A tyrosine on one helix of Immunity protein 22, from Pantoea, sits among several side chains of the 82-residue minibinder we start with. All structures and binding outcomes here come from computation, not measurement.

The target: MNRLIVKKYKENDGIQLIDLSVVGNDINHSLFLGKVDVNEFIGWFLKHEREIREDELPIEIIIYKSLAENVHYSYDTMDVDDDDLVDQMYNYRRGHCLRFASRGCDFPEIYIGKVRGLYEISKFSAAESWKYYIDIEEFFKGIKC

The starting binder: MKEKAVLRLYFFLASELDDYKIKILKKLYKKIKKVFRKNEEKLDKILEILEKHAKEFKEKGIDVSDEEYKKFFEEVEKIIKS

Co-folded model of the target and the binder:
Amino acid sequence: MNRLIVKKYKENDGIQLIDLSVVGNDINHSLFLGKVDVNEFIGWFLKHEREIREDELPIEIIIYKSLAENVHYSYDTMDVDDDDLVDQMYNYRRGHCLRFASRGCDFPEIYIGKVRGLYEISKFSAAESWKYYIDIEEFFKGIKC
Amino acid sequence: MKEKAVLRLYFFLASELDDYKIKILKKLYKKIKKVFRKNEEKLDKILEILEKHAKEFKEKGIDVSDEEYKKFFEEVEKIIKS
Repeated sequence: MNRLIVKKYKENDGIQLIDLSVVGNDINHSLFLGKVDVNEFIGWFLKHEREIREDELPIEIIIYKSLAENVHYSYDTMDVDDDDLVDQMYNYRRGHCLRFASRGCDFPEIYIGKVRGLYEISKFSAAESWKYYIDIEEFFKGIKC
Repeated sequence: MKEKAVLRLYFFLASELDDYKIKILKKLYKKIKKVFRKNEEKLDKILEILEKHAKEFKEKGIDVSDEEYKKFFEEVEKIIKS
């Protein structure tokens, strides 16, 4: 189980550089280094904590694909005329995609959520793809302090 | 398929908008769906507008004004009604 850490470079909670990283025994991976409004960013996690902890992807997952890859795969397979499913996917993305945590910063399409009883943070793109299992309890404890 | 491209652009644009603008975008998406498979020329024009504005909104970020969003919504609606 890896640690998910938000590092601030200034004492205040305004717009500043942050480093979102995953840390484990042999792992130290900076997932995002950039400017965000810290209040907005942390506030989004707190606002969506229950969704991140409890919701599952509203489609049948492919178990060897990451959460992020499953979302991308659904764009190719989802029935565009199924309004309920499109709305469910929008609602899932709103509470699990980090682009919604820092609007207007072109934040990467990184997903955080529950998959088969474990908590995952992942990215799936042509340039870069990765998946980590994280300690969600420690993460939320940390950002609440 | 063009319909799936519209869906991808809808999801992208939804991640760029506040809650008020997302409600407008959802209504527009449902109207665009009425064009699917019925008028390919109109769908081509809608897709072109969506791609153009998605690129602009990505580049400008928070600097996109409410007037620019309103103009975008109006352009799409005009093509739908044409």

That tyrosine is the target's Y90. To one side lie its hydrophobic M78, V80 and V86, bordered by aspartates; to the other lie F100 and a group of arginines. The binder covers this surface mainly with its first two helices. Each mutant is built on, and compared with, the best design so far, the incumbent.

The first swap is I62K, in a binder loop where isoleucine rests against target G104. My read on I62K: probably a gain in predicted affinity, so it becomes the incumbent. Lysine keeps the G104 contact, and binder E16 now lies near the like-charged target D106. Neither explains the gain, though lysine may simply suit a loop near solvent better.

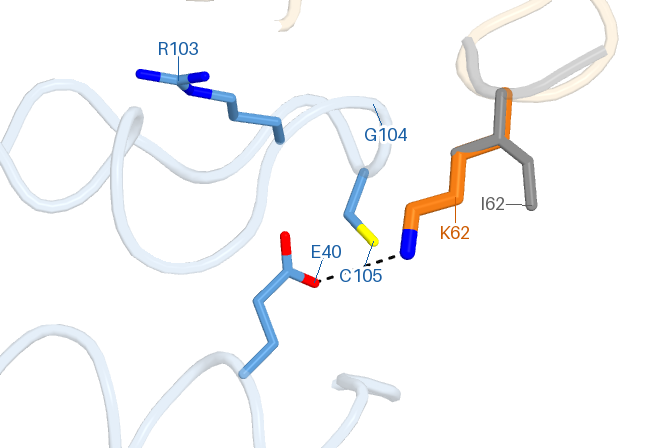
I62K beside target E40, R103 and G104, with the old side chain gray, the new one orange and target residues blue. In every panel, a dashed line is a polar contact in that particular model; the description keeps to bonds found in a majority of the models.

Next comes R8I/K26R. In helix 1, R8 lies against target Y75 and forms a salt bridge with D76; in helix 2, K26 leans on target Y90. The predicted change in binding is a decrease. I8 keeps Y75 but cannot pair with D76, while R26 keeps Y90 and adds a salt bridge to target D87. I suspect the lost pair matters more, but the swaps are not separated.

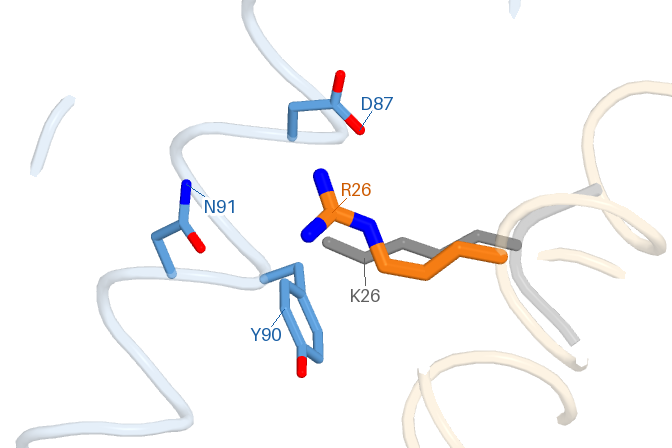
K26R with target D87, Y90 and N91.

D18Q/K33Y changes a loop aspartate that grazes target R103, and a helix 2 lysine that lies along target D81, hydrogen-bonds to its backbone and pairs with D83. In this mutant, the modelled interaction is greatly weakened. No reliable pose emerges. Removing a positive charge from that acidic patch is a plausible cause, though D18Q may contribute.

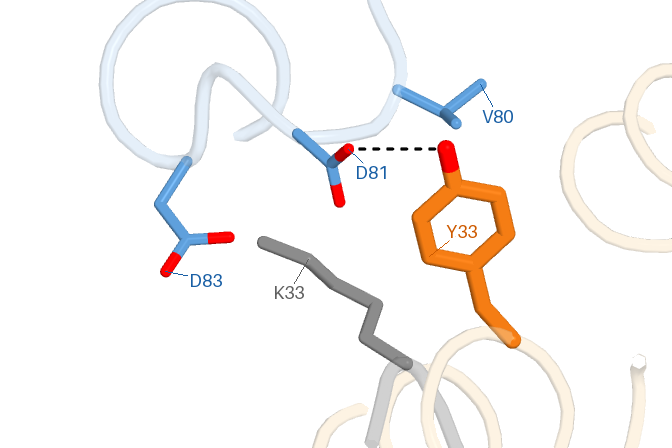
K33Y with target V80, D81 and D83.

D19I replaces a helix 2 aspartate that, in the incumbent, pairs with target R103. I read this as a probable loss in computed affinity. Isoleucine finds no lasting contact, and a hydrocarbon presumably has little to offer this arginine-rich edge.

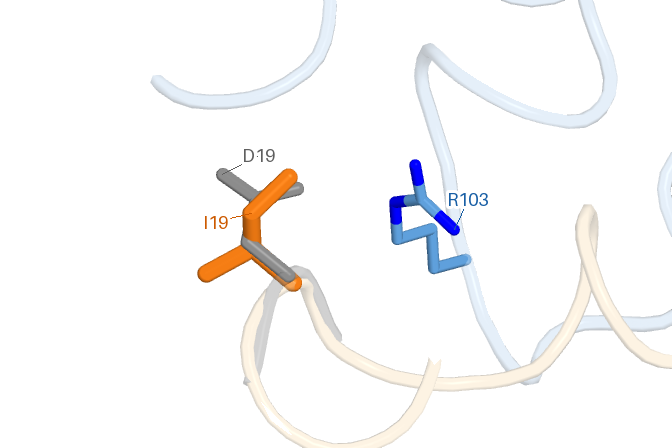
D19I with target R103.

In F11L/K26F, the lysine on target Y90 changes along with F11 of helix 1. That ring nestles among target Y75, M78, V86, M89, Y90 and R93, and its backbone hydrogen-bonds to R93. The expected change in binding is a large decrease. The complex cannot be placed with confidence. Leucine may underfill a pocket that suits a broad, flat ring, but K26F could share the blame.

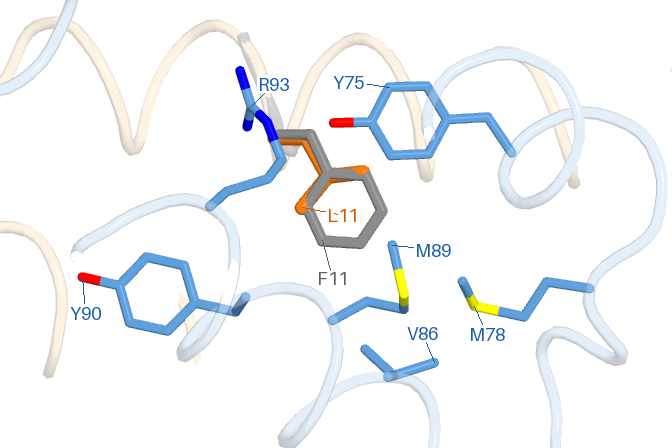
F11L with target Y75, M78, V86, M89, Y90 and R93.

F36I/K62L alters two binder loop residues, F36 on target V80 and K62 on target G104. Here the predicted interaction is much weaker. L62 still touches G104, but I36 loses its hold on V80. Binder Y29 gives up its hydrogen bond to the V80 backbone, and binder K33 shifts there from D81. This suggests the ring helps seat that end of the interface, although the lysine at 62 is lost too.

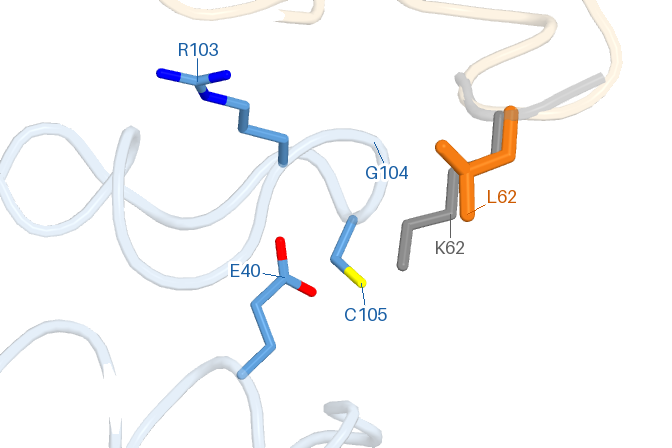
K62L with target E40, R103 and G104.

K26G/K62E removes the side chain lying on target Y90 and reverses the charge beside target G104. My read: probably a large loss in predicted affinity. There is no trustworthy pose to inspect. Glycine could loosen helix 2, and glutamate could be repelled by nearby target E40; either might be responsible.

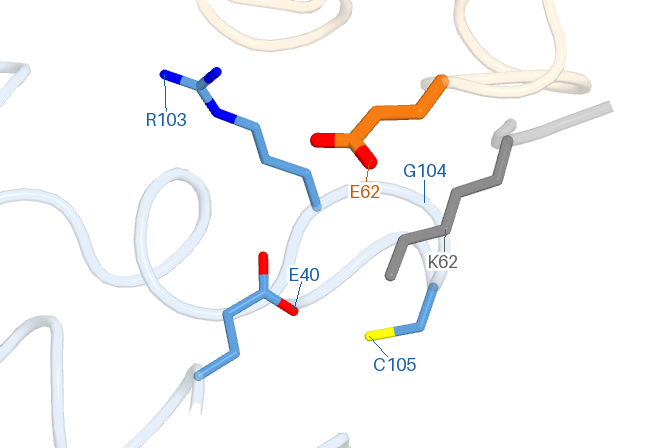
K62E with target E40, R103 and G104.

R8Y changes only the arginine that touches target Y75 and pairs with D76. The computed change in binding is a decrease. Tyrosine keeps Y75 but loses the salt bridge, and binder K33 drops its hydrogen bond to the target D81 backbone. Since isoleucine also kept Y75 in a weaker mutant, I infer that position 8 needs charge as well as packing.

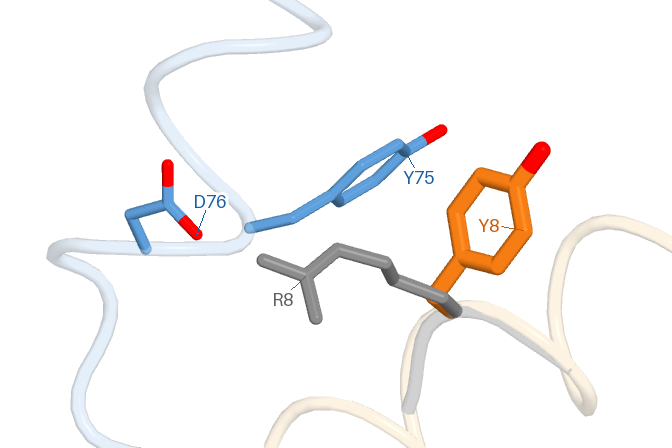
R8Y with target Y75 and D76.

K4Q/S15E makes two swaps in helix 1. K4 touches target D76 and hydrogen-bonds to its backbone; S15 hydrogen-bonds to target R99 and lies against R99 and F100. In this mutant, the modelled interaction is greatly strengthened, and both swaps join I62K in the new incumbent.

Q4 stays against D76 but bonds to the target M78 backbone. E15 keeps the packing, extends it to target R93, and forms salt bridges with R93 and R99. Binder E16 leaves R99 and D106 for the target G104 backbone, binder K30 settles on target D83, and binder K58 comes near the like-charged R99. A carboxylate between arginines is an attractive explanation, but its share cannot be separated from that of Q4.

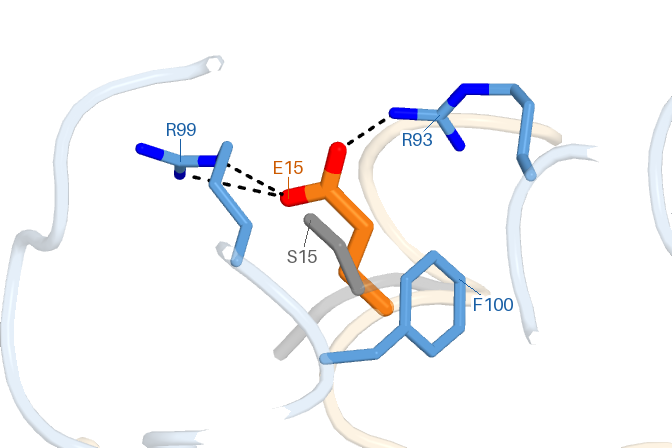
S15E with target R93, R99 and F100.

A14Q/R37K changes a helix 1 alanine on target Y90 and a loop arginine paired with target D81. I make this a probable loss in predicted affinity. Q14 keeps Y90 and hydrogen-bonds to target R93, while K37 has no stable partner. Binder F11 and K26 slip off Y90, and binder E16 leaves G104. New salt bridges from binder E16, D19 and K26 to target R99, R103 and D87, respectively, apparently do not make up for these losses.

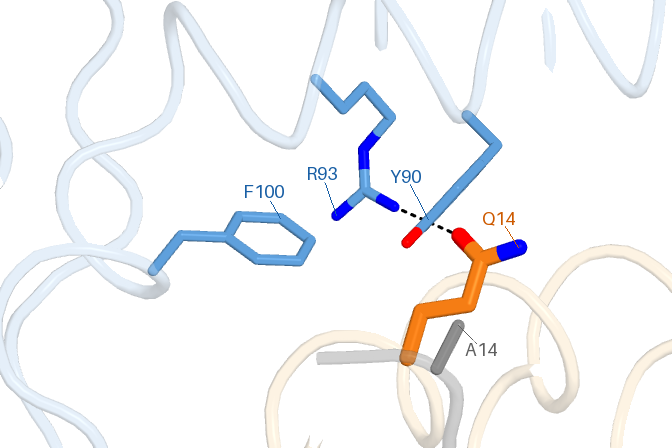
A14Q with target Y90, R93 and F100.

I22V trims a single methyl group from a helix 2 residue packed on target Y90. The predicted change in binding is a large decrease. Valine still touches Y90, and binder K26 even gains a salt bridge to target D87, so the contacts do not explain the drop. Perhaps the full isoleucine is needed for a snug fit.

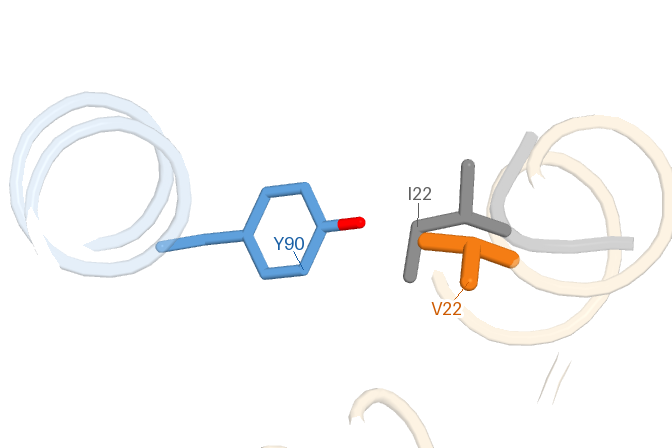
I22V with target Y90.

E15P replaces the glutamate that pairs with target R93 and R99 and touches F100. In this mutant, the computed interaction is weakened. Proline keeps R99 and F100 but loses R93 and both salt bridges, and binder K30 leaves target D83. Binder F12 and E16 pick up R99, and binder K58 pairs with target D106, but this seems to compensate incompletely for the missing carboxylate.

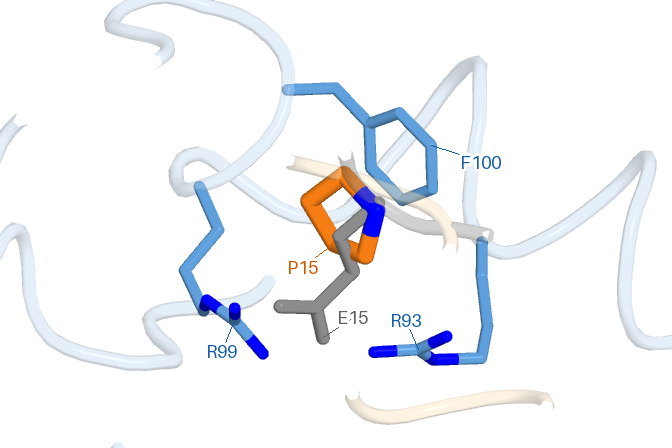
E15P with target R93, R99 and F100.

E3R/E15K reverses two charges in helix 1, at E3 on target V80 and at E15 between the target arginines. My read: probably a large loss in modelled affinity. No convincing pose remains. Repulsion of K15 by R93 and R99 is the natural suspect, although R3 is not tested alone.

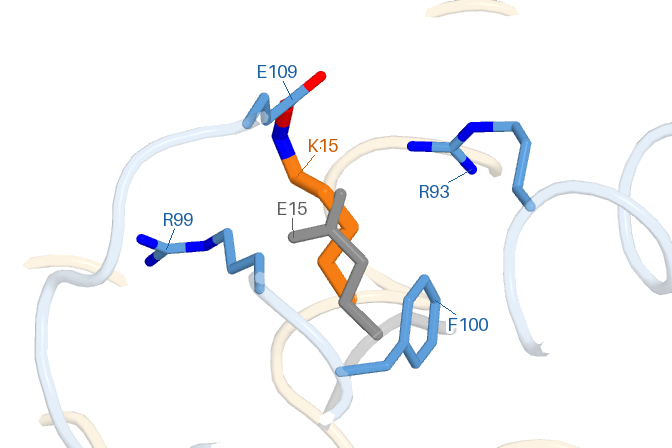
E15K with target R93, R99, F100 and E109.

R37K now appears by itself, replacing the arginine paired with target D81. The expected change in binding is a decrease. Lysine again makes no steady contact despite keeping the charge, so arginine's reach and its broad hydrogen-bonding head probably matter. This swap alone could account for the result of A14Q/R37K.

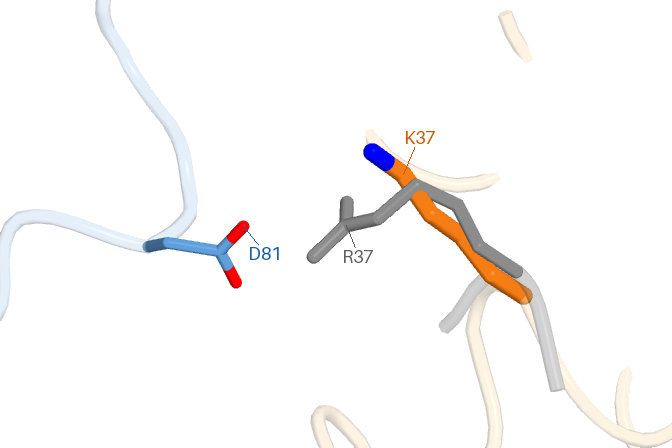
R37K with target D81.

I22T puts a smaller, polar residue in place of the isoleucine on target Y90. The predicted interaction is greatly weakened. Threonine still touches the ring, but binder Y10, K26 and K30 lose their packing on target V86, Y90 and D83, respectively. Both lysines turn to target D87, and binder E16 pairs with target R99. Taken with valine, this suggests that position 22 needs enough hydrophobic bulk, and that extra salt bridges are no substitute.

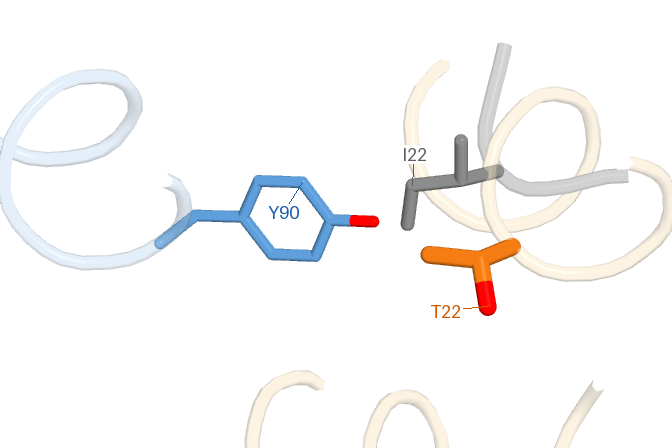
I22T with target Y90.

A14Q/E15P combines swaps at the alanine on target Y90 and the glutamate paired with target R93 and R99. I read this as probably no real difference in predicted affinity, and the incumbent stays. P15 touches R99 and F100, while Q14 lies on Y90 and F100 and hydrogen-bonds to R93. Binder E16 moves from G104 to R99, and binder K26 from Y90 to D87. Because E15P alone does worse, Q14 appears to compensate, perhaps by engaging the R93 that proline abandons.

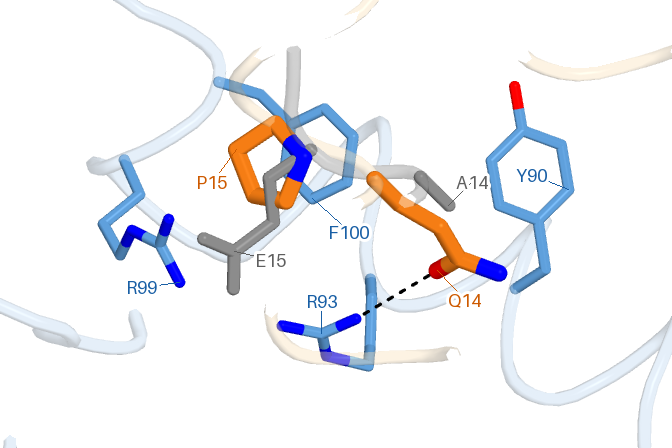
A14Q/E15P with target Y90, R93, R99 and F100.

F11K/E15S replaces the ring in the target's pocket and returns the glutamate at target R93 and R99 to serine. The computed change in binding is a large decrease, with no dependable pose. Earlier incumbents bound in the models with serine, so I mainly suspect burying a lysine near R93, compounded by the lost salt bridges.

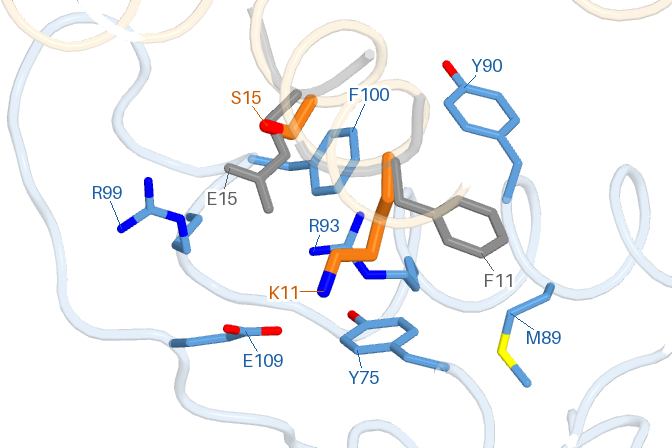
F11K/E15S laid onto the earlier design's pose, with target Y75, M89, Y90, R93, R99 and F100.

Y10F/F11R removes the hydroxyl from Y10, which lies on target V86, and puts arginine in place of the pocket phenylalanine. In this mutant, the modelled interaction is much weaker. Again the binder has no well-defined placement. Y10F is chemically mild, so a charge in the largely hydrophobic pocket is the likelier cause, though it is not isolated.

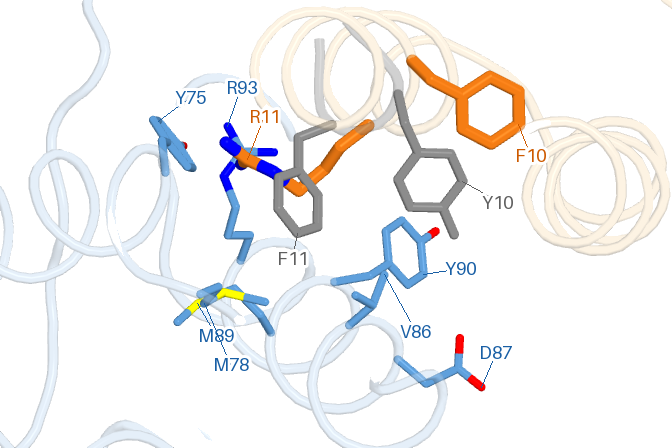
Y10F/F11R laid onto the earlier design's pose, with target Y75, M78, V86, M89, Y90 and R93.

D19Y changes an aspartate that now only brushes target R94. My read: probably a large loss in predicted affinity. Tyrosine brushes R94 too, so direct contacts give no explanation. With isoleucine also unfavorable here, the aspartate may complement the nearby arginines at a distance or stabilize the start of helix 2.

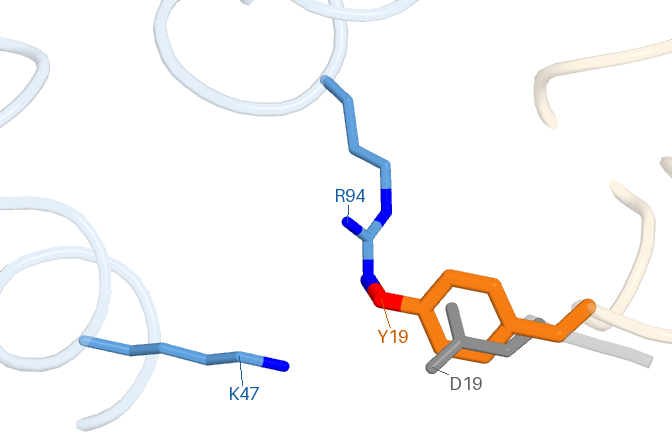
D19Y with target K47 and R94.

The best design overall is therefore K4Q/S15E/I62K, predicted to bind far better than the start. Its interface is confidently modelled, and in it binder K62 forms a salt bridge with target E40.

The final binder: MKEQAVLRLYFFLAEELDDYKIKILKKLYKKIKKVFRKNEEKLDKILEILEKHAKEFKEKGKDVSDEEYKKFFEEVEKIIKS

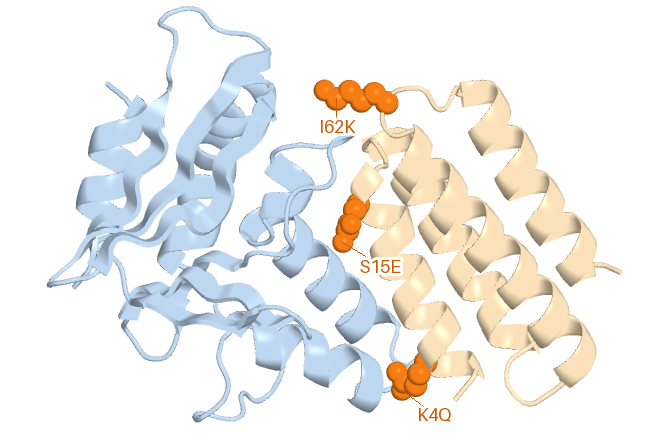
The final complex, with the target pale blue, the binder pale orange and the side chains that differ from the start as orange spheres.

The predictions favor a hydrophobic center on this target. Keep phenylalanine at binder 11, among target Y75, M78, V86, M89 and Y90, and a full isoleucine at 22 against Y90. Binder L7, Y10 and F36 extend that packing across target M78, V80 and V86. The evidence for I22 is direct, whereas F11 and F36 were changed only alongside other swaps.

Around the center, the predictions favor matched charges: arginines at binder 8 and 37 for target D76 and D81, lysine at 33 for D83, lysine at 62 near G104 and E40, and aspartate at 19 by the basic edge. Target R93 and R99 are well served by glutamate at 15, which arrived with glutamine at 4; Q14 with P15 does about as well. They disfavor shrinking residue 22, putting hydrophobic side chains at 19, using lysine at 37 and, on the evidence of paired swaps, placing positive charge at 11 or 15. A new salt bridge at the rim should not be expected to repay lost packing at the center.